Designing a nanobody against a Sphingomonas PqqD family chaperone

A phenylalanine, the only aromatic residue of the binding site, sits on a loop among leucines and aspartates. It belongs to our target, an HPr-rel-A system PqqD family peptide chaperone from Sphingomonas, and the binder is a nanobody. All structures and effects on binding here are computed judgments of a modelled interface, not measurements.

Target sequence: MRWRLDARSSLKRVELDALTAVYDRRSGMTHLLADPMPDLINALADGEADEAALLARLGFGQAGEDDRAGLRDRLAELEAAGLAVRL

Starting nanobody: QVQLVESGGGLVQAGDSLRLSCAASGRTSSIYAMAWFRQAPGKEREFVAAINAKSGSTYYADSVRGRFTISKDNAKNTVNLRMNSLKSEDTAIYYCAARNHPVFGSRNSPDAYDYWGQGTQVTVSS

Numbering runs sequentially along each chain, without an antibody scheme. At the start, the binder's Tyr32 in CDR1 hydrogen bonds to target Asp39, its CDR2 gathers around target Asp35, and its CDR3 lies against target Leu58, Phe60 and nearby helical residues.

(1) Relative to the starting design, Y59H/P102I makes the predicted interaction much weaker. The binder's Tyr59 in CDR2 hydrogen bonds to target Asp35, and its Pro102 in CDR3 packs against target Leu58 and Phe60. The variant has no reliable pose. Histidine has a shorter reach and isoleucine lacks proline's backbone constraint, so either could be responsible.

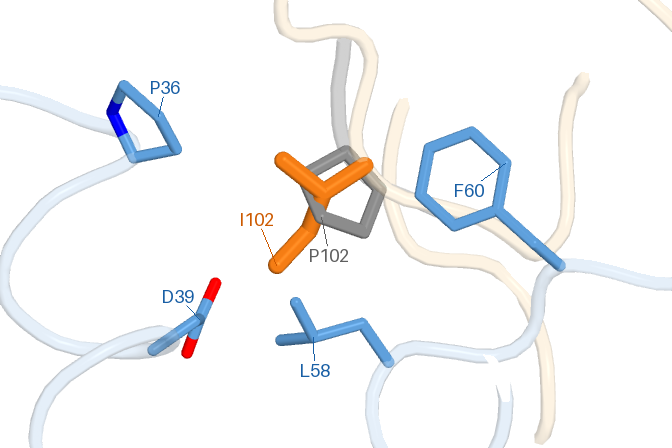
P102I near target Pro36, Asp39, Leu58 and Phe60, with the old side chain gray, the new one orange and target residues blue. In every panel, a dashed line is a polar contact in that particular model; a bond that most other predictions lack is treated as absent in the text.

(2) The starting binder next receives S57T/F104I, and predicted binding declines. Its Ser57 in CDR2 hydrogen bonds to the backbone of target Ala18. Its Phe104 in CDR3 fills a largely hydrophobic pocket formed by target Pro36, Leu40, Leu58, Phe60, Asp67, Gly70, Leu71 and Arg74. Isoleucine may fill that space less well, though the variant's placement is too uncertain to tell.

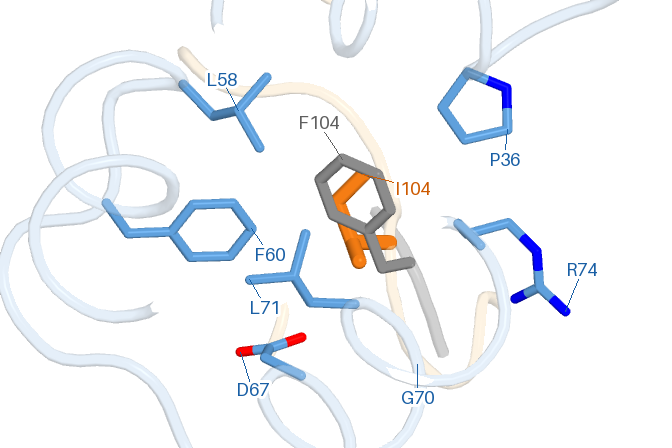
F104I among target Pro36, Leu58, Phe60, Leu71 and Arg74.

(3) Introduced into the starting binder, S55R/S109T improves the predicted affinity. In CDR2, Ser55 offers a hydrogen bond to target Asp35, whereas arginine forms salt bridges with both Asp35 and Asp39 and rests on Pro38. A long, positive side chain suits this acidic patch. Position 109 in CDR3 has no steady contact either way, but binder Arg99 gains a salt bridge to target Asp67. Arg55 is the likelier contributor, although it is not tested alone. Both mutations carry forward.

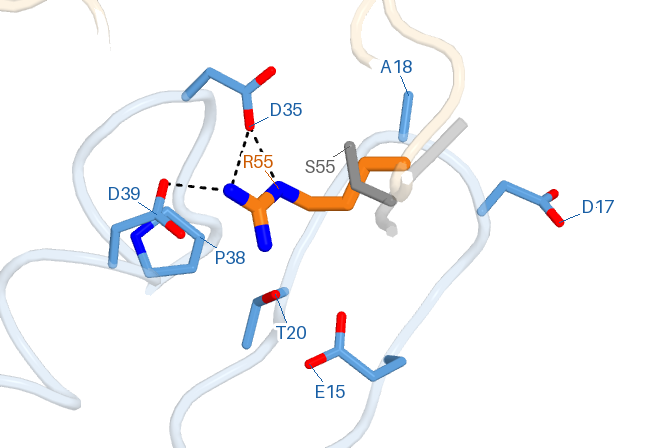
S55R beside target Ala18, Asp35, Pro38 and Asp39.

(4) Against this new best design so far, H101M/P102M makes the modelled interaction far weaker. In CDR3, His101 leans on target Phe60, and Pro102 now lies against target Asp39 and Leu58. Methionine could in principle cover such surfaces, but no dependable pose emerges. Trading rings for flexible chains may loosen the loop.

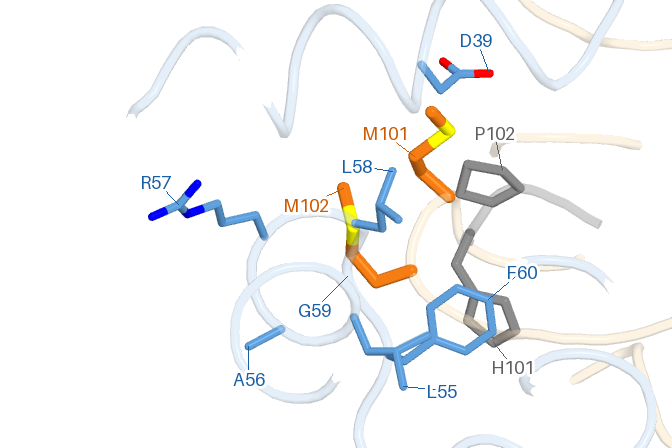
H101M/P102M laid onto the earlier design's pose, near target Asp39, Leu58, Gly59 and Phe60.

(5) With F104Y/G105D, the computed outcome is a large decline. Binder Tyr104 keeps the pocket contacts of phenylalanine and adds a hydrogen bond to the backbone of target Pro36. Asp105 retains glycine's backbone hydrogen bond to target Asp67, but brings a negative charge close to both Asp66 and Asp67, and the binder's Arg99 salt bridge disappears. Repulsion is a plausible cause, although burying the tyrosine hydroxyl could also cost something.

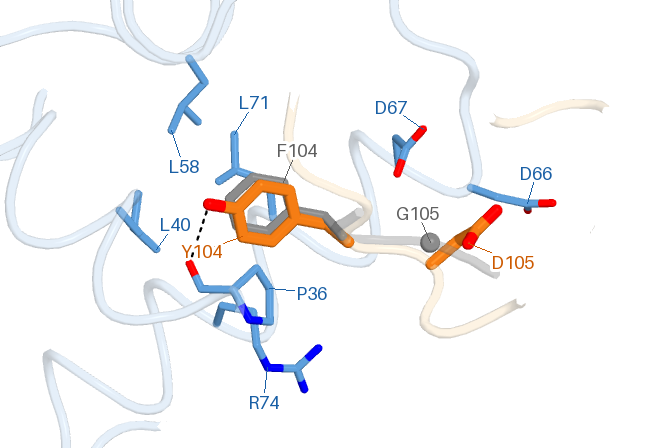
F104Y/G105D with target Pro36, Leu40, Asp66, Asp67 and Arg74.

(6) R99K/P102G leaves the expected affinity badly compromised. Binder Arg99 in CDR3 pairs with target Asp67, and Pro102 rests on target Asp39 and Leu58. Lysine keeps the charge but lacks arginine's broad hydrogen-bonding head, while glycine removes both packing surface and rigidity. The variant cannot be placed with confidence, so these remain inferences.

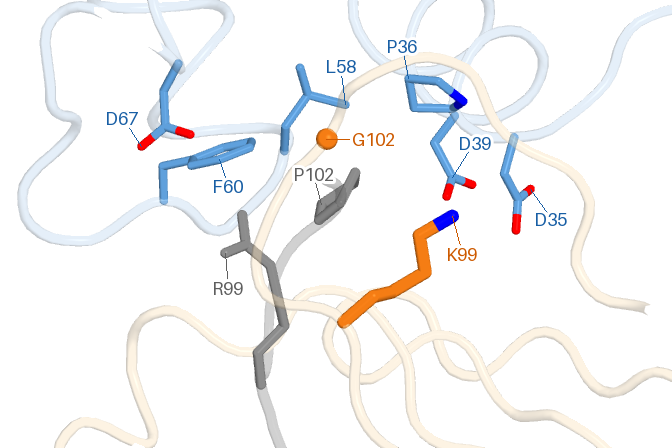
R99K/P102G near target Asp39, Leu58, Phe60 and Asp67.

(7) Relative to the best design so far, R55V/F104V greatly weakens the predicted interaction. Valine at binder position 55 cannot form arginine's salt bridges to target Asp35 and Asp39, and at 104 it is probably too short to span the pocket from target Pro36 to Leu71. No trustworthy pose is found.

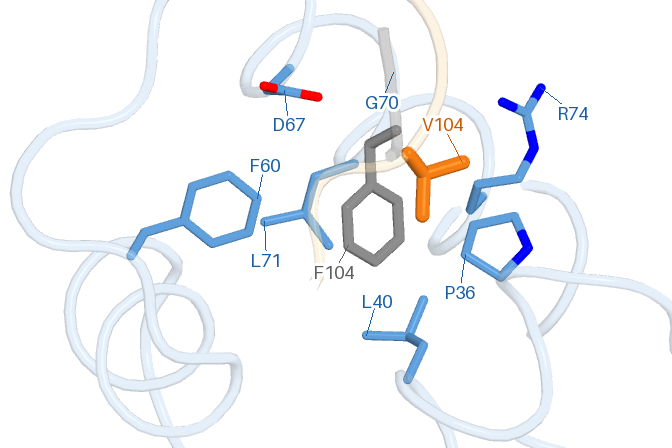
F104V laid onto the earlier design's pose, among target Pro36, Leu40, Phe60 and Leu71.

(8) The binder is changed by R99L/F104T, and predicted binding falls sharply. Leucine removes the charge that pairs with target Asp67. Threonine replaces the ring that lies against target Leu58, Phe60 and Leu71 with a small, polar group. Both look like chemical mismatches, though the model settles on no clear pose.

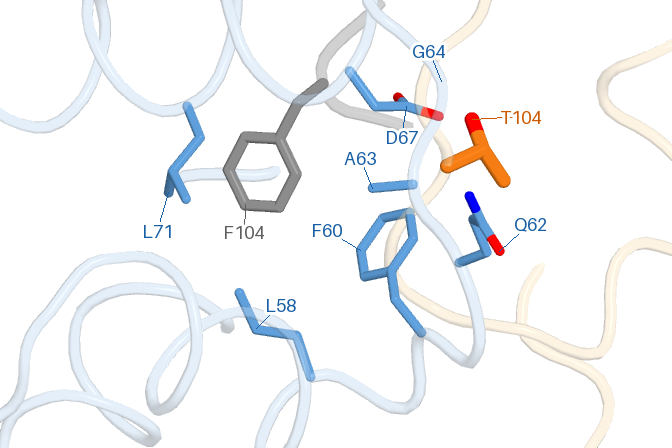
F104T laid onto the earlier design's pose, near target Leu58, Phe60, Asp67 and Leu71.

(9) Introduced together, S57N/F104I gives a lower predicted affinity. Binder Ser57 now hydrogen bonds to target Asp35, and asparagine keeps that bond while touching Ala18. Ile104 stays in the pocket but loses target Leu40 and Asp67, and its backbone bonds to Arg74 instead of Asp67. The binder's Arg99 and Gly105 also let go of Asp67. Since F104I appears in variant 2 as well, it is the natural suspect, perhaps because branching near the backbone shifts the loop.

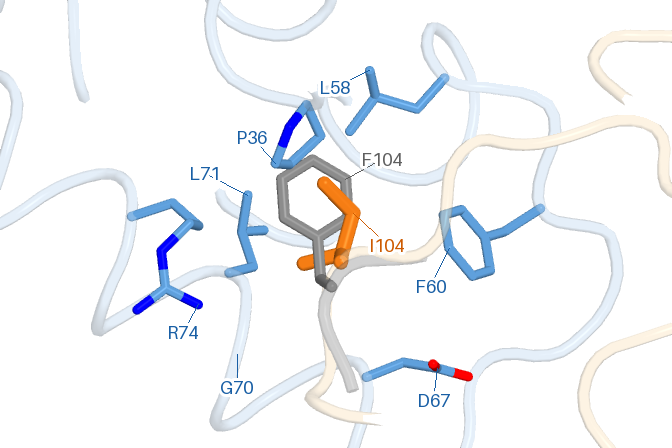
F104I with target Pro36, Phe60, Asp67, Leu71 and Arg74.

(10) Compared with the best design so far, H101V/P102N makes the computed interaction much weaker. The binder gives up histidine's contact with target Phe60 and proline's with Asp39 and Leu58, and no credible pose remains. The loss of Pro102, shared with variants 1, 4 and 6, may matter more than the valine.

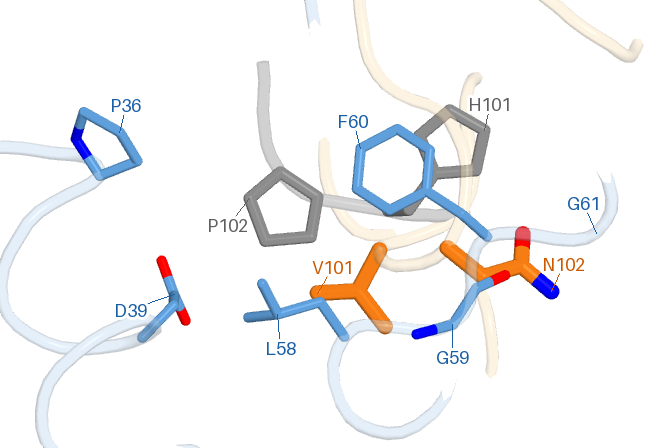
H101V/P102N laid onto the earlier design's pose, near target Asp39, Leu58, Gly59 and Phe60.

(11) The next change is H101T/F104M, and the predicted outcome is an improvement. Binder Thr101 touches target Gly59 as well as Phe60. Met104 gives up phenylalanine's packing on target Leu40 and Arg74 but keeps the rest of the pocket, and its backbone now hydrogen bonds to Arg74 along with Asp67. A long, unbranched hydrophobic chain may adapt to the pocket while letting the backbone settle. Neither mutation is isolated, and both carry forward.

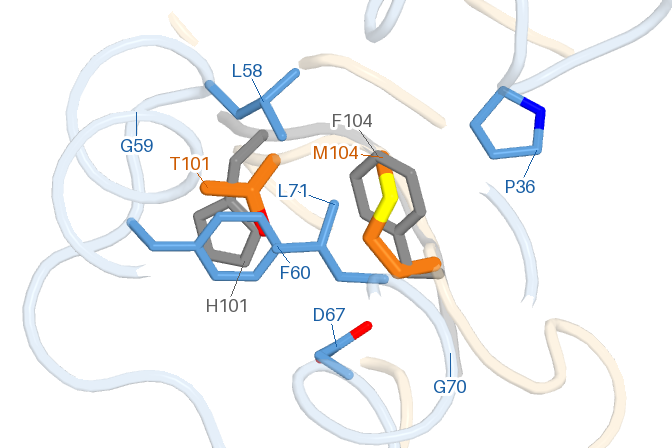
H101T/F104M against target Pro36, Leu58, Gly59, Phe60, Asp67 and Leu71.

(12) In this updated binder, T101L/M104S severely compromises the modelled affinity. The pose changes: Ser104 touches only target Arg74, while Leu101 leaves Gly59 and packs on Pro36, Phe60 and Asp67. Serine seems too small and polar to hold the pocket, and leucine may be partly taking over the vacated surface.

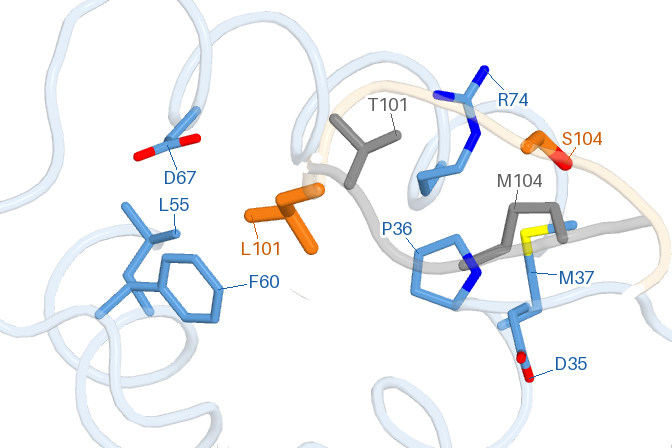
T101L/M104S with the old binder laid onto the new pose, near target Pro36, Phe60, Asp67 and Arg74.

(13) Relative to the best design so far, N52Y/S57Y makes predicted binding far weaker. The binder's Asn52 and Ser57 both hydrogen bond to target Asp35. Tyr52 merely packs on it, and Tyr57 moves from Ala18 to target Leu19 and Ala34. Binder Tyr59 also loses Asp35, and Thr101 loses Gly59. Binder Lys54 gains a salt bridge to Asp39 and Arg55 reaches target Ala18 and Thr20, but these apparently cannot repay the dismantled hydrogen bonds.

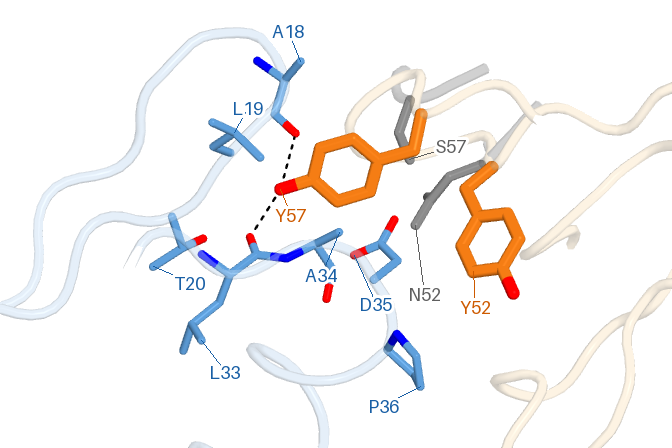
N52Y/S57Y around target Ala18, Leu19, Ala34 and Asp35.

(14) The mutations G56K/S57L bring a decline in computed binding. Binder position 56 in CDR2 makes no lasting contact as glycine or lysine. Leu57 packs on target Ala18 and Asp35 but cannot supply serine's hydrogen bond, although binder Tyr32 picks one up to Asp35. A nonpolar group beside a carboxylate is probably unfavorable, and replacing glycine may also strain the loop.

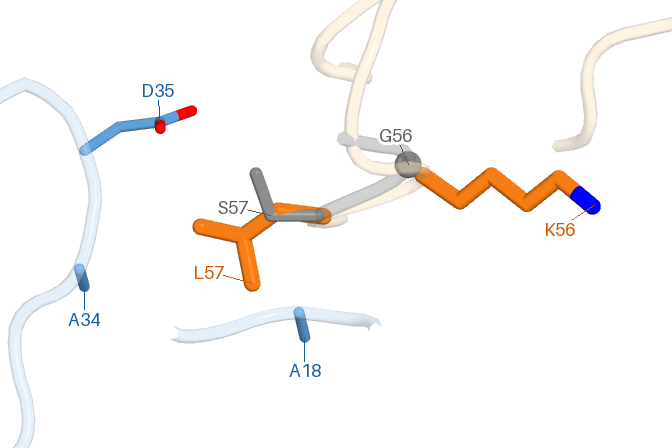
G56K/S57L near target Ala18, Ala34 and Asp35.

(15) Introduced into the binder, Y59K/P102Y gives a greatly reduced predicted affinity. Lysine might have replaced tyrosine's hydrogen bond to target Asp35 with a salt bridge, but the variant has no convincing pose. It also puts a bulky ring where proline meets target Asp39 and Leu58, once more removing that backbone constraint.

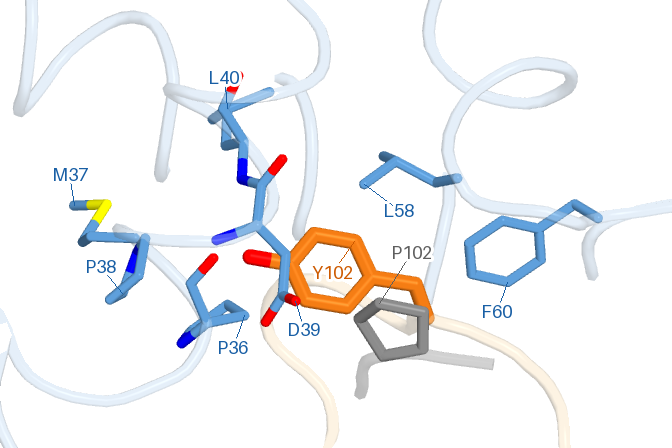
P102Y laid onto the earlier design's pose, near target Pro36, Asp39, Leu58 and Phe60.

(16) Against the best design so far, P110T/A112G strengthens the predicted interaction. Neither original CDR3 residue holds a steady contact. Thr110 makes none either, and Gly112 only grazes target Asp67. Binder Thr109 now packs on target Asp66, while Asn52 loses its packing on Asp35. The contacts do not really explain the gain, though a more pliable loop might. Both mutations are kept.

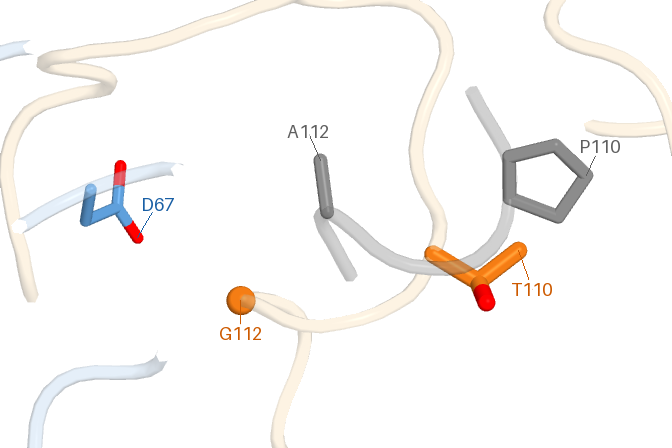
P110T/A112G with target Asp67.

Variant 16 is the best overall, carrying S55R/H101T/F104M/S109T/P110T/A112G. Its interface is modelled with confidence, and it is predicted to bind far better than the starting design.

Final nanobody: QVQLVESGGGLVQAGDSLRLSCAASGRTSSIYAMAWFRQAPGKEREFVAAINAKRGSTYYADSVRGRFTISKDNAKNTVNLRMNSLKSEDTAIYYCAARNTPVMGSRNTTDGYDYWGQGTQVTVSS

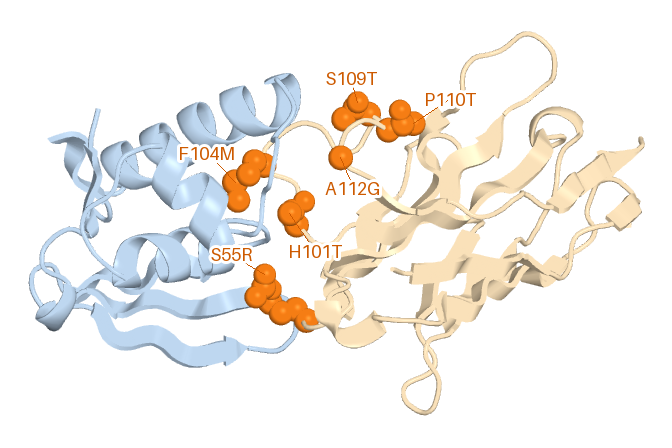
The final complex, with the target pale blue, the binder pale orange and side chains that differ from the start as orange spheres.

The predictions favor a binder that fills the hydrophobic pocket and complements the aspartates around it. Binder position 104 suits a long hydrophobic side chain against target Pro36, Leu58, Phe60 and Leu71: methionine alongside Thr101, or the original phenylalanine. Binder Pro102 is worth keeping, since every variant lacking it loses a reliable pose, although each carries a second mutation.

Target Asp35 favors hydrogen-bond donors at binder positions 52, 57 and 59, here asparagine, serine and tyrosine. Binder Arg55 bridges Asp35 and Asp39, with Tyr32 also holding Asp39. Target Asp67 is served by binder Arg99 and the backbone at 104 and 105, and neighboring Asp66 by the Ser106 backbone and Thr109. The predictions argue against small or beta-branched residues at 104, bulky replacements at 52 and 57, removing either arginine, and placing negative charge beside target Asp66 and Asp67.